User: What surface does this nanobody cover on its target, a G5P family DNA-binding protein from Vibrio?

Target: MLVIEVAPEDVKVTTRIIPARGDNPARTVYDQTVLFRMGGRSIIESRLSHDSENDRLEAGLYTLDGSSYQINNFGGAELKKGYQQTIIPLKQAIAPFMNSLK

Starting nanobody: EVQLVESGGGLVQPGGSLRLSCAASGFTIGDYLMAWFRQAPGKEREFVAESRKGRSTNYGASVVGRFTMSRDDSKNTVYLQMNSLRAEDTAVYYCAARDLNDFNDYFKYWGQGTLVTVSS

Predicted structure:
């Protein structure tokens, strides 16, 4: 299971300026460090970029909601387009299934 | 061919209201972050509002509480309702689109703009 971790020290966002180019004005984006736990020993530090400071994640464990995936014509699970992906708290993701884990 | 066409600009008195429209063609707005920008003479282009599917609408600090952005996916159109207009709102207003699935942070498509003048 993909686990996304926001450490307490990573709740902060770092501002980054995307420079002006052509018709695009300079814009501020809000970067948040996260750890992607890909399984086994694979832990990758990465960056979530938010368009608003209000989009930052609180400290905790997260995953992708199942609605972030689609089943292709060969029966394989694929990620949807990025704007269709939803990060949810891990406790929220597993709560409906806890009784089945007995 | 991709086009963004703004309309609804004009002359309005301070305290007045105006509604802008941006009709998109050549792509589906549901796949994009749609935004409004404005540019006053001699100034840099300024963020006004942005809307994406599944998220709250974000506003620039100078317009929050006065402007409301909305979208009508059936007409492939976004709107900007501007209330309590002030002289400093005078600008050319631009509609813009950014592909959320592209790692490019820049707005790809821009309209030609519509002029809003707030004057007595």
């Amino acid at each position: 299971m993909l686990v996304i971790e926001v450490a307490p020290e990573d709740v902060k966002v770092t501002t980054r300026i995307i420079p002006a180019r052509g018709d695009n004005p300079a814009r501020t984006v809000y970067d948040q460090t996260v750890l992607f736990r890909m399984g086994g020993r694979s832990i990758i530090e990465s960056r979530l970029s938010h368009d608003s400071e209000n989009d930052r994640l609180e400290a905790g464990l997260y995953t992708l909601d199942g609605s972030s995936y689609q089943i292709n014509n060969f029966g394989g699970a694929e990620l949807k387009k990025g704007y269709q992906q939803t990060i949810i708290p891990l406790k929220q993701a597993i709560a409906p299934f806890m009784n089945s884990l007995k | 061919e991709v086009q963004l066409v703004e309309s609804g600009g004009g002359l309005v008195q301070p305290g007045g209201s105006l509604r802008l429209s941006c009709a998109a063609s050549g792509f589906t707005i549901g796949d994009y972050l749609m935004a409004w920008f404005r540019q006053a003479p001699g100034k840099e282009r300024e963020f006004v509002a942005e809307s994406r599917k599944g998220r709250s609408t974000n506003y620039g600090a100078s317009v929050v509480g006065r402007f409301t952005m909305s979208r009508d996916d059936s007409k492939n159109t976004v709107y900007l309702q501007m209330n309590s207009l002030r002289a400093e709102d005078t600008a050319v207003y631009y509609c813009a689109a950014r592909d959320l699935n592209d790692f490019n942070d820049y707005f790809k498509y821009w309209g030609q703009g519509t002029l809003v003048t707030v004057s007595s």

Advisor: It covers a target loop from P19 to P25, strand residues including I18, R27, D51 and S52, and another loop at Y83. CDR3 supplies most of the contacts, with help from CDR2 and the framework. Numbering is sequential along each chain, with no antibody scheme. All structures and binding effects here are computational predictions, not experimental measurements.

User: What does N101Y in CDR3 do?

Advisor: Predicted affinity is lower than for the starting design. The asparagine only grazes target K81 and G82. The tyrosine mutant has no reliable modelled pose, so contacts cannot explain the loss.

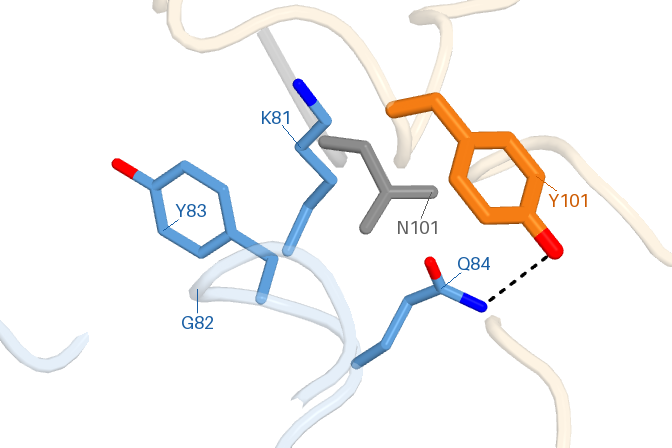
N101Y near target K81, G82, Y83 and Q84, with the old side chain gray, the new one orange and target residues blue. The close-ups each come from a single predicted structure, whose polar contacts are dashed; a bond that most other predictions lack is treated as absent in the text.

User: And D31N in CDR1?

Advisor: Predicted affinity is about the same. The aspartate has no lasting contact, while asparagine hydrogen-bonds to target Y83 without evident benefit. The starting design stays.

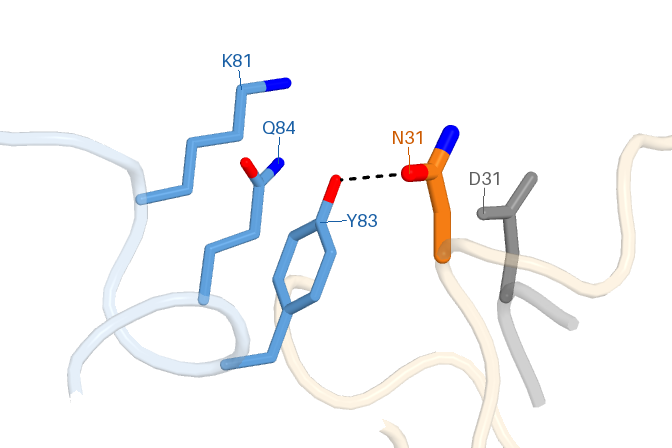
D31N with target K81, Y83 and Q84.

User: How does D105F in CDR3 fare?

Advisor: It is computed to be favorable and is carried forward. Aspartate rests against target I18 and bonds through its backbone to R27. Phenylalanine gives up that bond but reaches target I18, V29 and S49, and binder E50 gains a salt bridge to target R27. This partly hydrophobic strand surface probably suits a ring better than a charge.

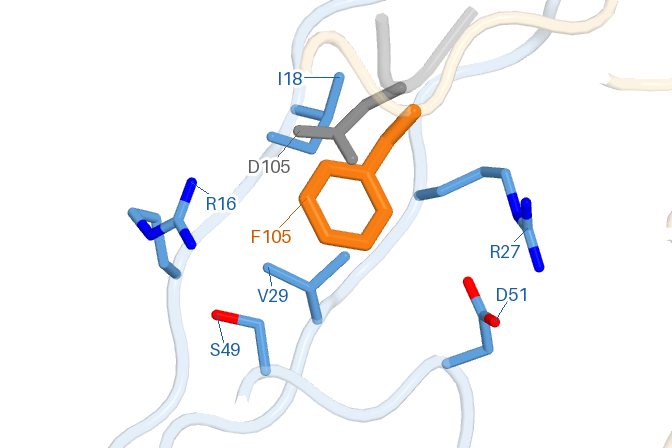
D105F with target I18, R27, V29 and S49.

User: What about adding N58R in CDR2?

Advisor: This mutant is expected to be a weaker binder than the best design so far. Asparagine hydrogen-bonds to target S52 and D55. The longer arginine may not fit there, but the mutant cannot be placed with confidence.

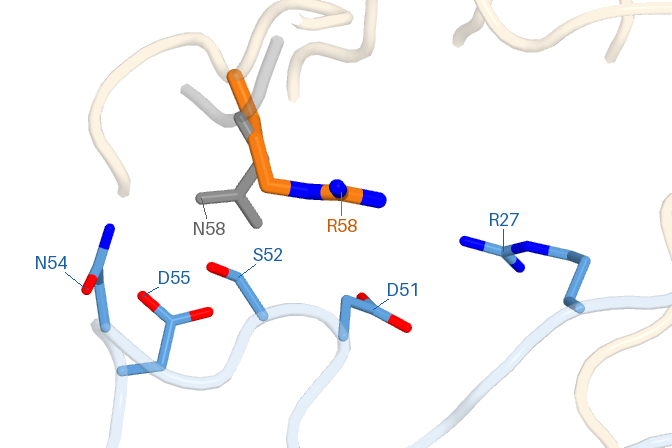
N58R with target D51, S52, N54 and D55.

User: And T28S in CDR1?

Advisor: It is computed to be neutral and is not kept. Neither side chain steadily contacts the target. Elsewhere, binder R45 gains a hydrogen bond to the target D23 backbone, and binder N58 loses one to target S52.

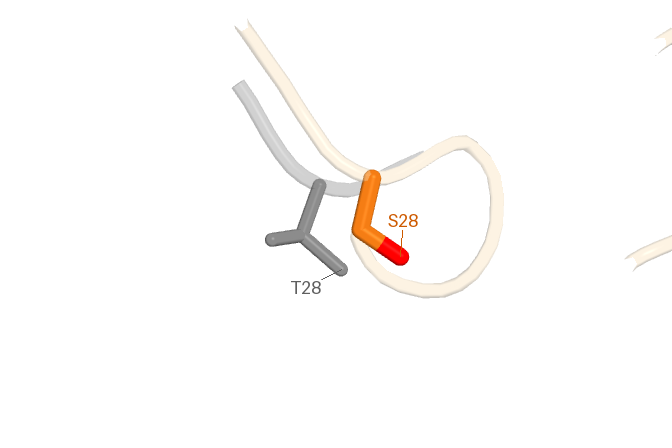
T28S, with no target residue close enough to draw.

User: What happens with R98L/N101D in CDR3?

Advisor: Predicted affinity is lower. Leucine loses the arginine's salt bridge to target D51, while position 101 trades a hydrogen bond and packing with target Y83 for contact with K81. The lost bridge is a plausible cause, though this pair cannot separate the two effects.

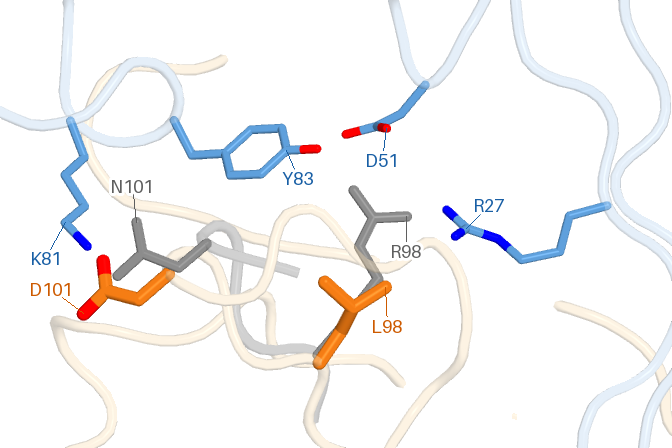
R98L/N101D with target R27, D51, K81 and Y83.

User: And N104D, also in CDR3?

Advisor: This is expected to be a stronger binder, so N104D joins D105F. Asparagine skims target I18, and aspartate only brushes R21 and Y83. Nearby, however, binder L100 gains a backbone-to-backbone hydrogen bond with target Y83, binder N101 exchanges packing on Y83 for a bond to target Q84, and binder F103 meets target G82. A negative charge near R21 may help position the whole loop.

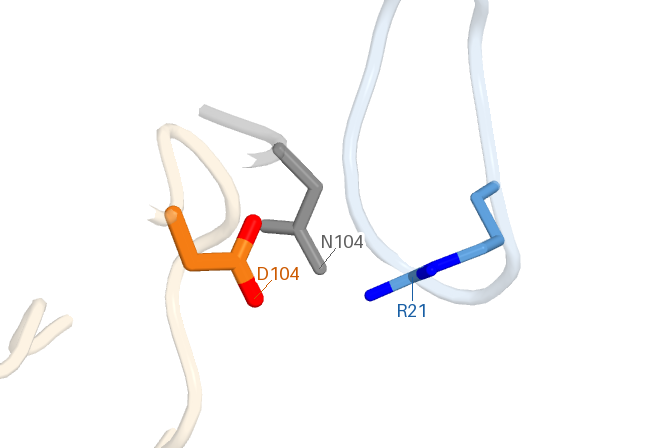
N104D with target R21.

User: How about L100F/D102T in the same loop?

Advisor: The pair is computed to be unfavorable. Phenylalanine still lies against target Y83 but lacks the backbone bond, and position 102 shifts its faint contact from target G82 and Y83 to S49. Binder R52 and N101 also lose hydrogen bonds to the target's Y83 loop. Either substitution could be responsible.

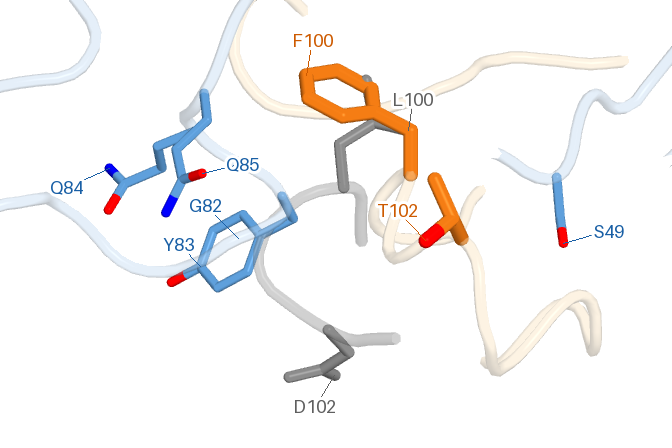
L100F/D102T with target S49, G82, Y83 and Q84, the old binder overlaid on the new pose.

User: What does Y106Q in CDR3 do?

Advisor: It gives lower predicted affinity. Tyrosine lies across target I18, R21 and N24 and hydrogen-bonds to the P19 backbone. Glutamine keeps R21 and bonds to N24 but loses I18 and P19, suggesting that the ring's breadth and reach matter.

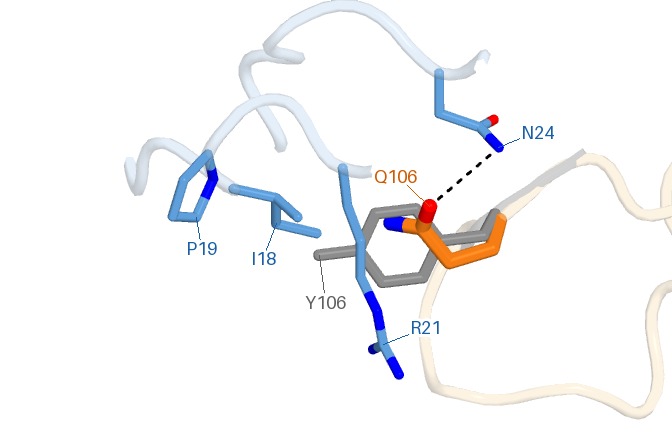
Y106Q with target I18, P19, R21 and N24.

User: And N58E/N101D, across CDR2 and CDR3?

Advisor: A weaker binder is expected. Glutamate adds hydrogen bonds to target S52 and N54, and position 101 swaps its bond to target Q84 for a salt bridge with K81. Yet binder R52 and L100 lose their bonds to the target Y83 backbone, which may outweigh those gains.

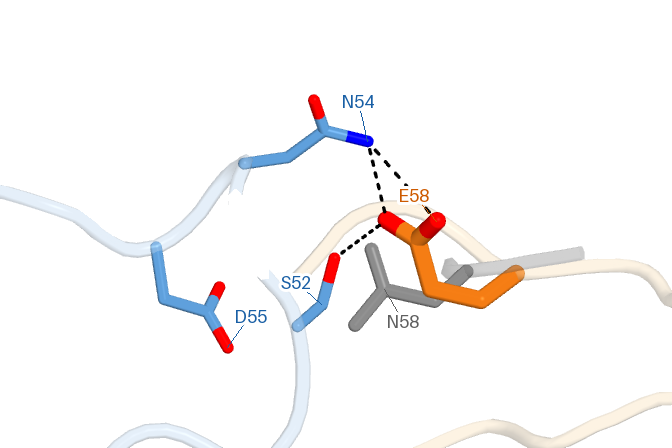
N58E with target S52, N54 and D55.

User: What about R98L alone?

Advisor: Predicted affinity is far lower. Arginine pairs with target D51 despite sitting near the positive R27, whereas leucine merely grazes R27. Binder R52 picks up a bridge to D51, but binder L100 and N101 lose their bonds to target Y83 and Q84. R98 therefore seems to anchor CDR3.

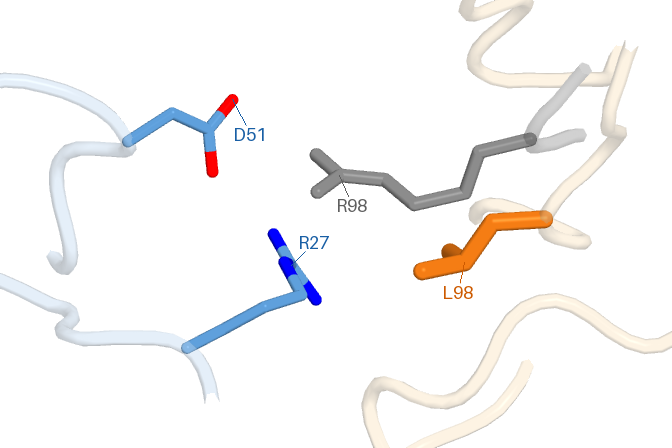
R98L with target R27 and D51.

User: How does L33I/D104Q, in CDR1 and CDR3, compare?

Advisor: It is computed to be strongly unfavorable. Either residue at 33 scarcely reaches target D51. Glutamine gains a hydrogen bond to target R21, but the charge goes, as do the contacts with target G82, Y83 and Q84 that arrived with N104D. That points to position 104, though L33I may contribute.

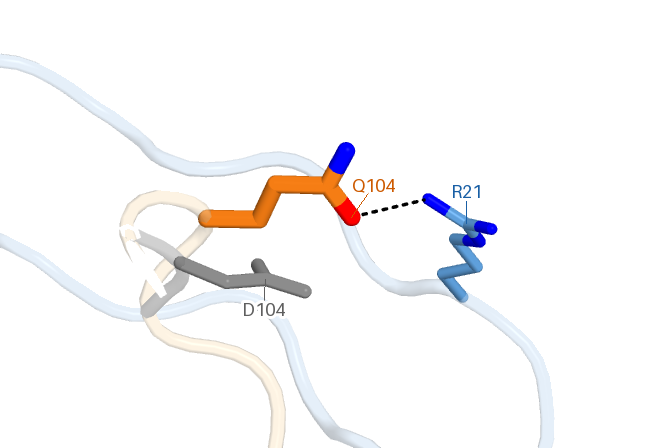
D104Q with target R21.

User: And D104Y?

Advisor: Predicted affinity is lower. Tyrosine only skims target I18, in place of R21 and Y83. Binder L100 loses its backbone bond to Y83, and binder F103 leaves target G82, again suggesting that aspartate supports its neighbours.

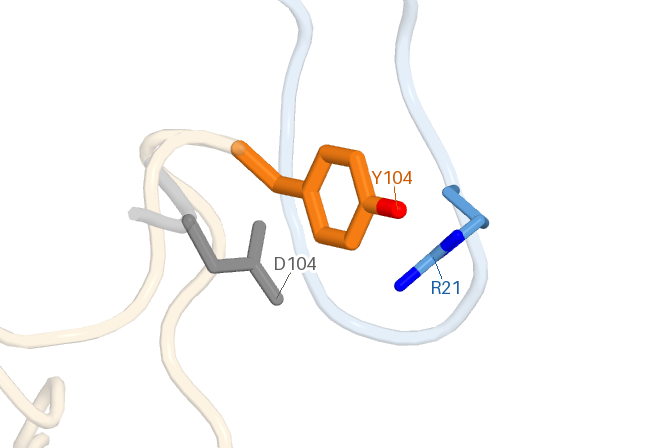
D104Y with target R21.

User: What does F107T in CDR3 change?

Advisor: Predicted affinity is essentially unchanged, and F107 stays. Threonine keeps the backbone bond to target N24 and replaces packing on R27 with further hydrogen bonding to N24, apparently an even trade.

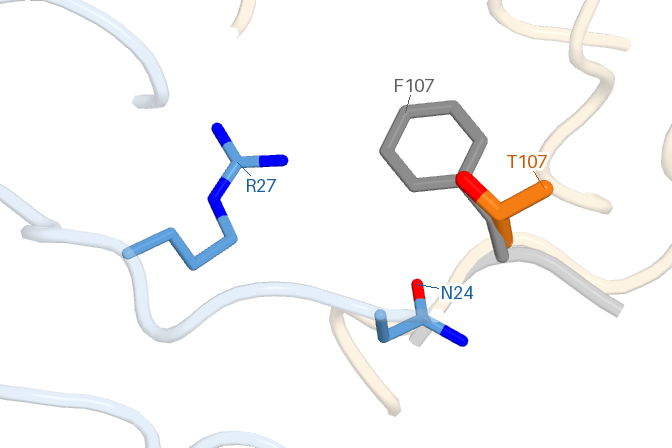
F107T with target N24 and R27.

User: And L100Q?

Advisor: This substitution is computed to be unfavorable. Leucine both rests on target Y83 and bonds to its backbone, while glutamine lies against K81 instead. Binder R52, N101 and F103 also lose contacts with that loop, so a polar side chain here may unsettle the fit.

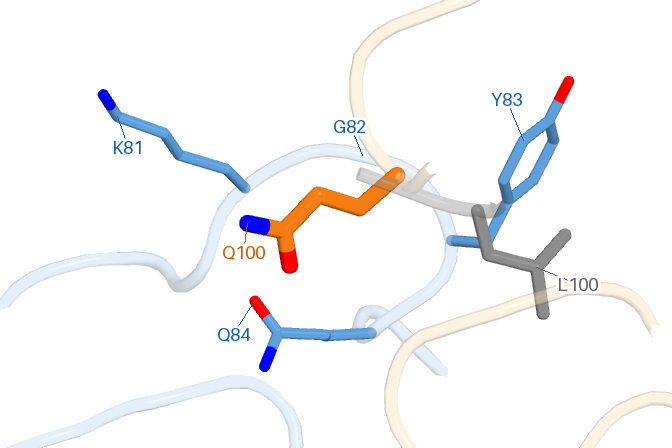
L100Q with target K81, G82, Y83 and Q84.

User: What about Y106R?

Advisor: The mutant is expected to be a weaker binder. Arginine preserves the tyrosine's contacts with target I18, P19, R21 and N24, but puts a positive charge beside R21. Repulsion may be the cost, along with hydrogen bonds lost at target Y83 and Q84.

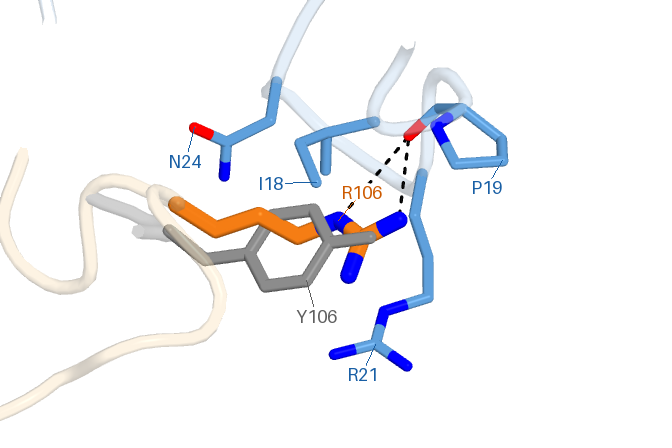
Y106R with target I18, P19, R21 and N24.

User: How does N101S/F103Y in CDR3 fare?

Advisor: Predicted affinity is higher, and both substitutions are kept. Serine gives up the asparagine's bond to target Q84 and only brushes the loop. Where phenylalanine touches target G82 and Y83, tyrosine lies against K81 and G82 and hydrogen-bonds to the G82 backbone. That bond may help, but neither substitution is tested alone.

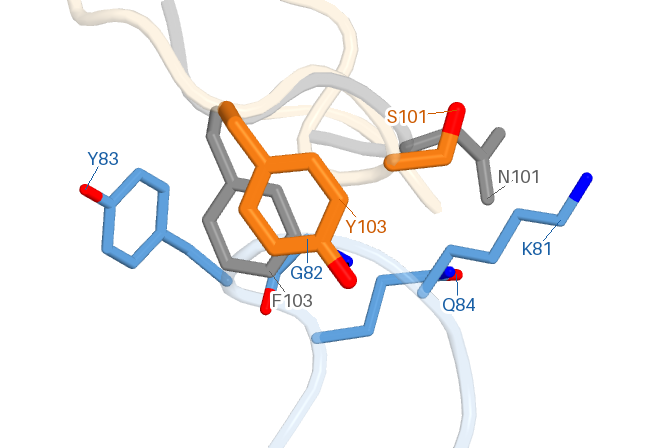
N101S/F103Y with target K81, G82, Y83 and Q84.

User: Which design is best overall?

Advisor: It is N101S/F103Y/N104D/D105F, whose predicted affinity is far higher than the starting design's. Confidence in its modelled interface is moderate.

Final nanobody: EVQLVESGGGLVQPGGSLRLSCAASGFTIGDYLMAWFRQAPGKEREFVAESRKGRSTNYGASVVGRFTMSRDDSKNTVYLQMNSLRAEDTAVYYCAARDLSDYDFYFKYWGQGTLVTVSS

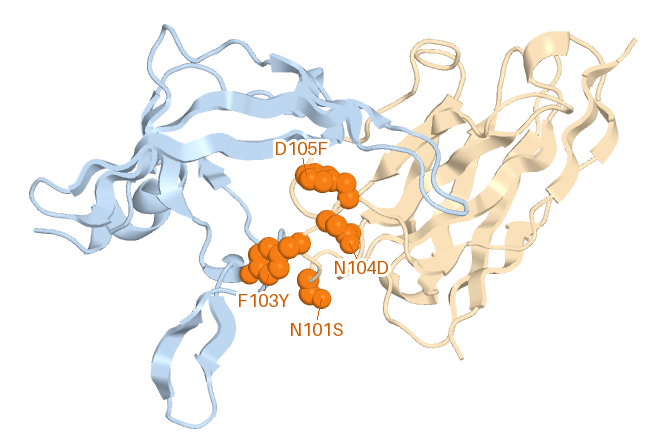
The final complex, with the target pale blue, the binder pale orange and the side chains of N101S/F103Y/N104D/D105F as orange spheres.

User: What does this target want from a binder?

Advisor: The predictions favor aromatic side chains around target I18: binder F105 reaching target V29 and S49, and binder Y106 spanning target P19, R21 and N24. They also favor complementary charges, with binder R98 paired to target D51 and binder D104 near target R21.

At the target's Y83 loop, they favor hydrogen bonds to the backbone, made by binder R52, hydrophobic L100 and aromatic Y103, the last in combination with a small S101. Binder N58 supplies a short polar side chain at target S52 and D55. Framework F37, R45 and W110 cover target D23 to P25, though no mutant tests them. Binder positions 28, 31 and 107 tolerate the substitutions tried.

The predictions disfavor leucine at binder position 98, glutamine at 100, tyrosine at 101, arginine at 58, and the replacements tried for D104 and Y106. They also caution against chasing new side-chain bonds: every mutant that loses the backbone bond between binder L100 and target Y83 has lower predicted affinity, whatever it gains elsewhere.